Client: The target is the DUF4406 domain-containing protein from Megasphaera.

Target sequence: MEVMYISHPYTGNEKENRKDARRITKILASLYPDTVFLSPLDAMRPVDDANLAYSDVLMQTLELMDRCDGVIMTGDWLCSEGCQSEIASALLSRKPVYVSAKQYICFRKLKEAAGA

Starting minibinder sequence: MSREEAIRAGEELGELVAQGKLNAKEGVARASELIEKMNESGLKLFLAAFYEQYALFLEKSSDPEIIEAFESVIERILEKLR

Consultant: All structures and binding outcomes here are computed predictions, not experimental measurements.

Client: The first round is E26Q+L78K. Binder E26, on helix 2, has no lasting target contact, while binder L78, on helix 4, rests against target L91 and L92. True or false: the binder no longer binds as well as the starting design.

Consultant: True, it is predicted to bind far less well. No reliable bound arrangement emerges, so there are no new contacts to explain the loss, and neither replacement can be blamed alone. The starting sequence remains the working design.

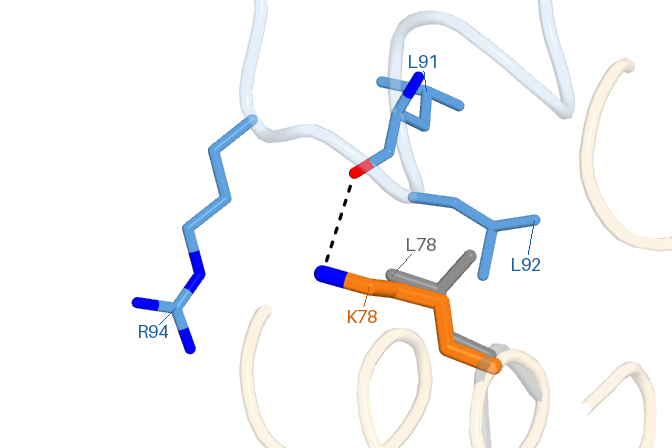
Binder L78K is shown near target L91, L92 and R94, with the old side chain gray, the new one orange and target residues blue. Only one of the repeated predictions is pictured each time, with dashes for its possible hydrogen bonds; the description keeps to bonds found in a majority of the models.

Client: In the binder, I7 on helix 1 grazes target C79, and E52 on helix 3 lies against target W77. Would I7K+E52K be a step backward?

Consultant: No, a predicted step forward. K7 settles against target L78 and C79, while K52 keeps the contact with W77. Lysine's long chain may reach this target loop more easily than isoleucine, though either replacement could supply the gain. Both enter the working design.

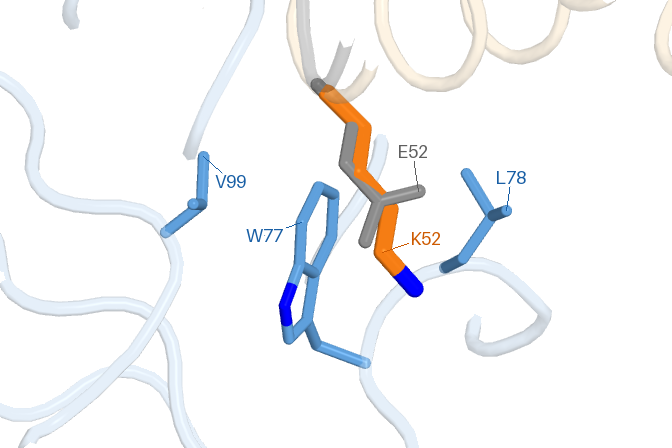
Binder E52K is shown with target W77, L78 and V99.

Client: Binder K7 meets target L78 and C79. Binder Y51, on helix 3, contacts target I87, L91, V97 and V99 and hydrogen-bonds to the V97 backbone. Can you tell me whether K7M+Y51I damages the interface?

Consultant: Yes, predicted binding suffers, so the working design stands. M7 only brushes the loop, and I51 keeps I87 and L91 but loses both valines and the hydrogen bond. Binder K52 also leaves target W77, and the backbone of binder A55 loses its bond to target Q103. Isoleucine lacks a hydroxyl and is probably too short to span this patch, although K7M may share the blame.

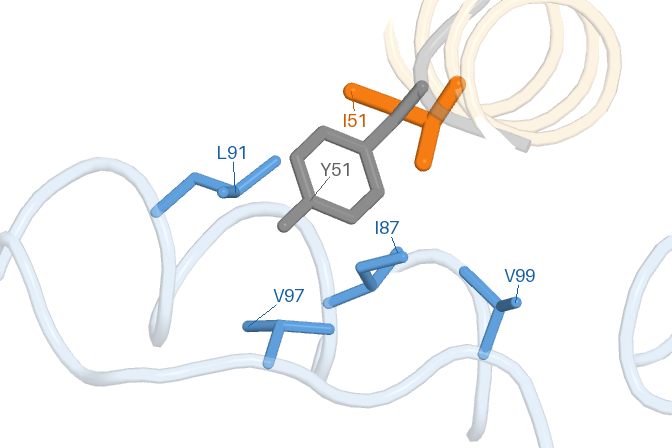
Binder Y51I is shown with target I87, L91, V97 and V99.

Client: Binder A55, on helix 3, touches target V99 besides making that backbone bond to Q103. Predict the outcome of A55M on complex formation.

Consultant: Complex formation is predicted to be favored. M55 retains both interactions and adds close contact with target Q103 and F107. Elsewhere, binder L45 gains target L78, and binder E59 hydrogen-bonds to Q103. The flexible, nonpolar methionine probably covers surface that alanine cannot reach. A55M joins the working design.

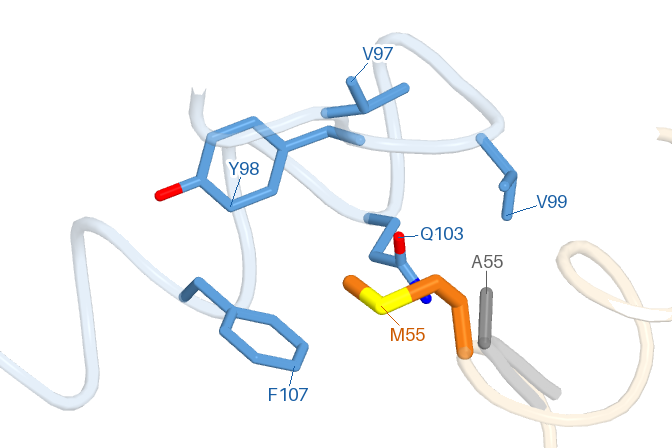
Binder A55M is shown with target V97, Y98, V99, Q103 and F107.

Client: Binder L47, on helix 3, sits against target A88 and L91. Rate L47Y as positive, negative or null for affinity.

Consultant: Strongly negative, by prediction. Y47 keeps L91 but loses A88. Binder K7, L78 and R82 also lose contact with target C79, L91 and L92, respectively. The aromatic ring may be too bulky to sit against this target helix, shifting the binder enough to disturb distant contacts. The working design keeps leucine.

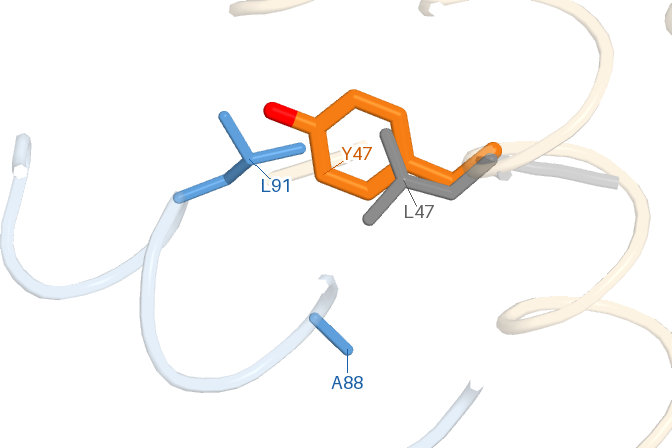
Binder L47Y is shown with target A88 and L91.

Client: Binder R3, on helix 1, lies along target E81, forms a salt bridge with it and hydrogen-bonds to target Q84. Binder K52 contacts target W77. True or false: with R3K+K52Y, binding falls below that of the working design.

Consultant: False; it is expected to bind about as well. K3 preserves the salt bridge and hydrogen bond, though it fits less closely against E81. Y52 touches W77 and also target V99. Glutamate, lysine and tyrosine all meet W77, suggesting that this contact needs no particular charge. Neither replacement is kept.

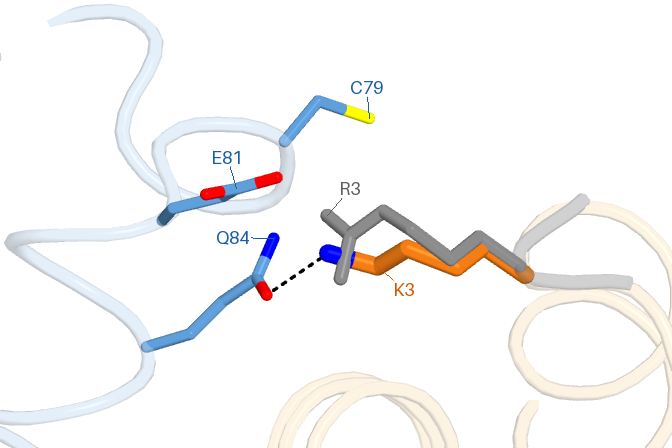
Binder R3K is shown with target C79, E81 and Q84.

Client: Binder S32, on helix 2, makes no consistent target contact, and binder A48, on helix 3, skims target W77, L78 and I87. Would S32D+A48G be a step backward?

Consultant: No, the prediction is more like standing still. D32 stays out of the interface, and G48 lightly touches target W77 and L78. Binder A49 gains contact with target L78, while binder K7 loses target C79. The methyl group at position 48 seems to contribute little. The working design is unchanged.

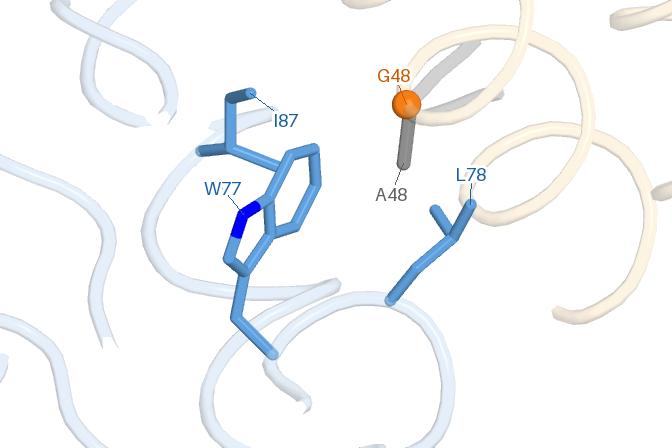
Binder A48G is shown with target W77, L78 and I87.

Client: Binder R3 has its salt bridge to target E81 and hydrogen bond to target Q84. Would you be able to tell me whether R3H damages the interface?

Consultant: Binding is predicted to hold, even though H3 makes no persistent target contact. Histidine is shorter and mostly uncharged, which may explain the lost interactions. They apparently add little, perhaps because water competes well for these polar groups. R3 stays in the working design.

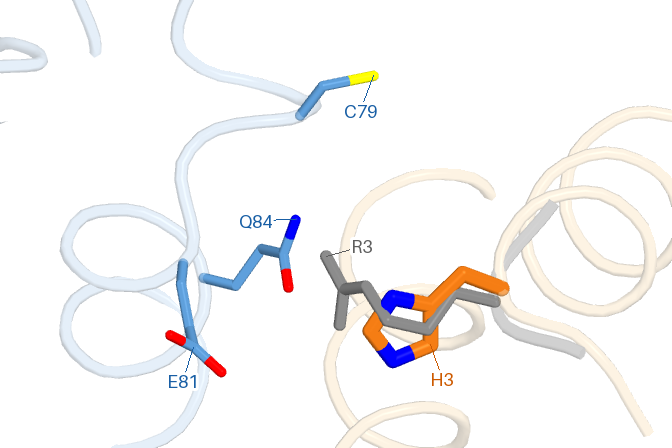
Binder R3H is shown with target C79, E81 and Q84.

Client: Take the same binder arginine, paired with target E81 and Q84. What do you predict for complex formation with R3K alone?

Consultant: It is predicted to be essentially unaffected. K3 retains the salt bridge and hydrogen bond, while binder K44 slips away from target A88. Lysine preserves the positive charge, yet histidine fares similarly without those bonds, so the position appears permissive. The replacement is not carried forward.

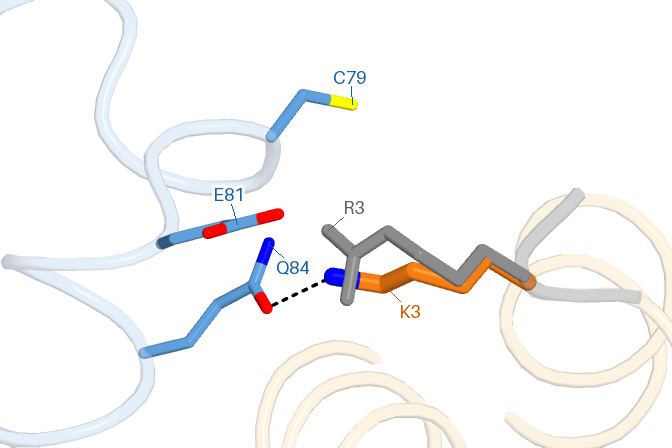
Binder R3K is shown beside target C79, E81 and Q84.

Client: Binder L78, on helix 4, leans on target L91 and L92. Is L78I positive, negative or null for affinity?

Consultant: Null, most likely, going by the prediction. I78 reaches both target leucines, although binder L81 loses its contact with L92. Isoleucine has the same size and nonpolar character as leucine, which probably lets it do much the same job despite different branching. The working design stays as it is.

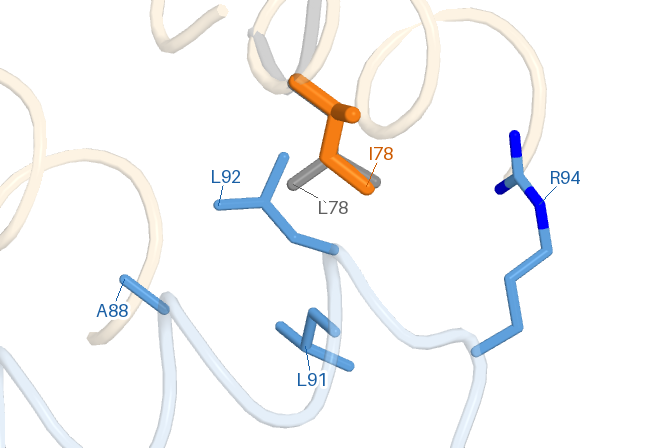
Binder L78I is shown with target A88, L91, L92 and R94.

Client: On binder helix 3, L45 touches target L78 and Q84, while Y51 spans target I87, L91, V97 and V99 and bonds to the V97 backbone. True or false: L45Y+Y51G binds less well than the working design.

Consultant: True, predicted binding is far worse, and the binder has no dependable placement on the target. Glycine removes the ring and hydroxyl and tends to destabilize helices. Together with the Y51I round, this suggests that Y51 is an anchor, but neither round isolates it, and added bulk at 45 could also hurt. Both replacements are dropped.

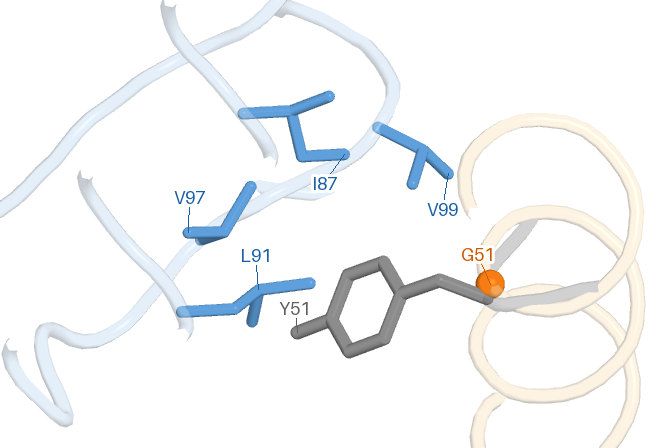
Binder Y51G, overlaid on the working design's pose, is shown with target I87, L91, V97 and V99.

Client: Binder A48 has only glancing contact with target W77, L78 and I87, and its helix 3 neighbor A49 just reaches target L78. Would A48V+A49G be a step backward?

Consultant: Yes, modelled binding worsens sharply. V48 presses against W77 and I87, while G49 has no stable contact. Binder K7 loses target L78 and C79, and binder R3 no longer lies snugly along target E81. The branched valine may wedge the surfaces apart, or glycine may loosen the helix, so closer contact at one spot need not help overall. The working design keeps both alanines.

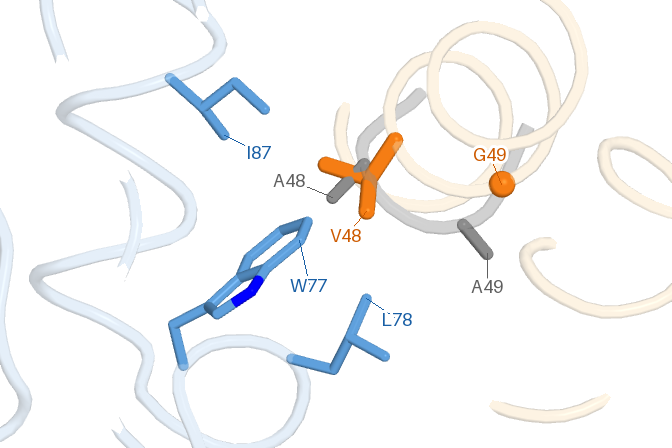
Binder A48V+A49G is shown with target W77, L78 and I87.

Client: Returning to binder L78, against target L91 and L92, can you tell me whether L78R damages the interface?

Consultant: No, binding is expected to hold. R78 hydrogen-bonds to the L91 backbone and lies against target L92 and R94, close to the latter's positive charge. Binder K7 loses target C79, and binder R82 loses L92. The new bond may offset the repulsion and lost contacts. Leucine remains in the working design.

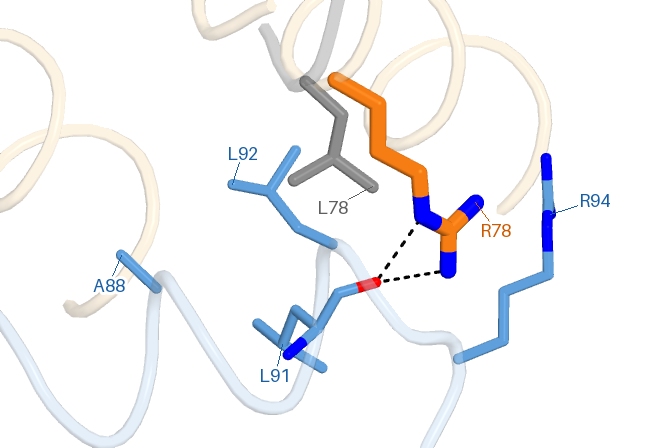
Binder L78R is shown with target A88, L91, L92 and R94.

Client: Binder E11, on helix 1, only brushes target L78. Predict how E11M affects complex formation.

Consultant: It is predicted to leave complex formation about the same. M11 finds no regular partner on the target, and binder K7 loses target C79. This position is probably too peripheral for a nonpolar side chain to bury useful surface. The replacement is not adopted.

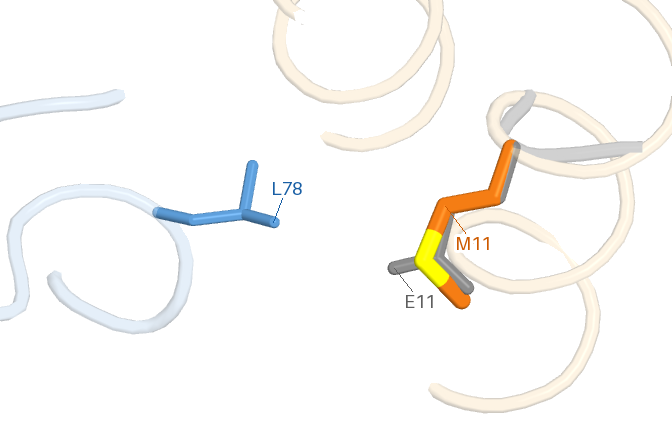
Binder E11M is shown with target L78.

Client: Binder A48 grazes target W77, L78 and I87. Farther along helix 3, binder E59 touches and hydrogen-bonds to target Q103. Rate A48M+E59R as positive, negative or null for affinity.

Consultant: Negative, and the predicted loss is large. No trustworthy complex emerges from which to read contacts. Crowding at 48 would fit the earlier rounds, where the glycine variant holds and the valine variant suffers. Each includes another replacement, however, and reversing the charge at 59 could matter too. The working design takes neither.

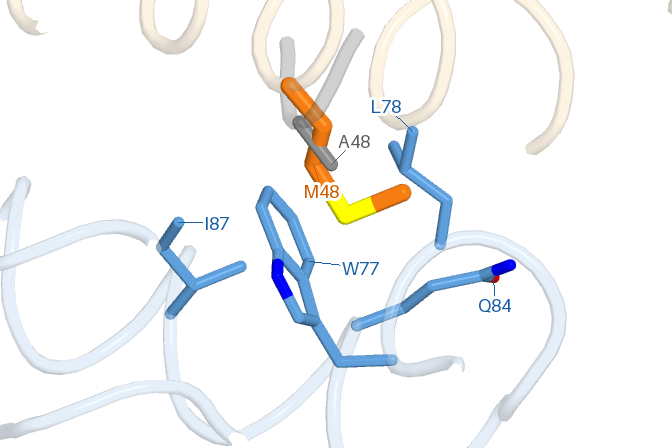
Binder A48M is shown with target W77, L78, Q84 and I87.

Client: Binder R3 engages target E81 and Q84, and binder L78 meets target L91 and L92. True or false: with R3K+L78K, the binder no longer matches the working design.

Consultant: False; predicted binding is about as good. K3 keeps the salt bridge and hydrogen bond. K78 contacts both leucines and bonds to the L91 backbone, near the like charge of target R94. Its hydrocarbon stretch probably stands in for leucine. The first round's loss may therefore reflect E26Q, that particular pairing or the earlier sequence background. Neither replacement is retained.

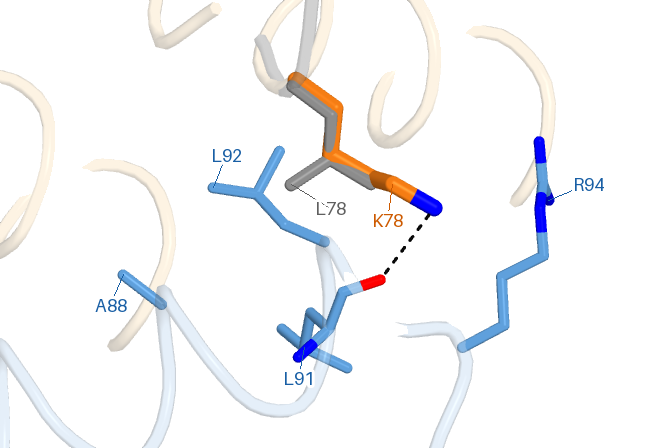
Binder L78K is shown with target A88, L91, L92 and R94.

Client: Which design comes out best overall?

Consultant: The working design carrying I7K+E52K+A55M. It is predicted to bind far better than the start, with a confidently modelled interface.

Its sequence is: MSREEAKRAGEELGELVAQGKLNAKEGVARASELIEKMNESGLKLFLAAFYKQYMLFLEKSSDPEIIEAFESVIERILEKLR

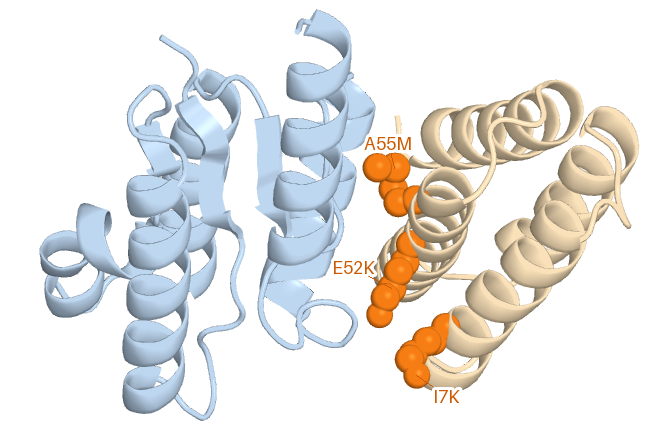
The whole final complex is shown with the target pale blue, the binder pale orange and side chains that differ from the start as orange spheres.

Client: What does this target want from a binder?

Consultant: The predictions favor an interface centered on binder helix 3: leucine at 47 against target A88 and L91, tyrosine at 51 spanning target I87, L91, V97 and V99 with a bond to the V97 backbone, and methionine at 55 reaching target V99, Q103 and F107. Only the methionine's benefit is isolated. Lysines at binder 7 and 52 are favored as a pair, beside the target loop from W77 to C79.

The edges look more forgiving. Binder position 3 accepts arginine, lysine or histidine, 52 also accommodates tyrosine, and 78 accepts leucine, isoleucine, arginine or, in the improved design, lysine.

The predictions argue against tyrosine at binder 47. Less certainly, because those replacements come in pairs, they also argue against shrinking Y51 or putting anything larger than alanine at 48.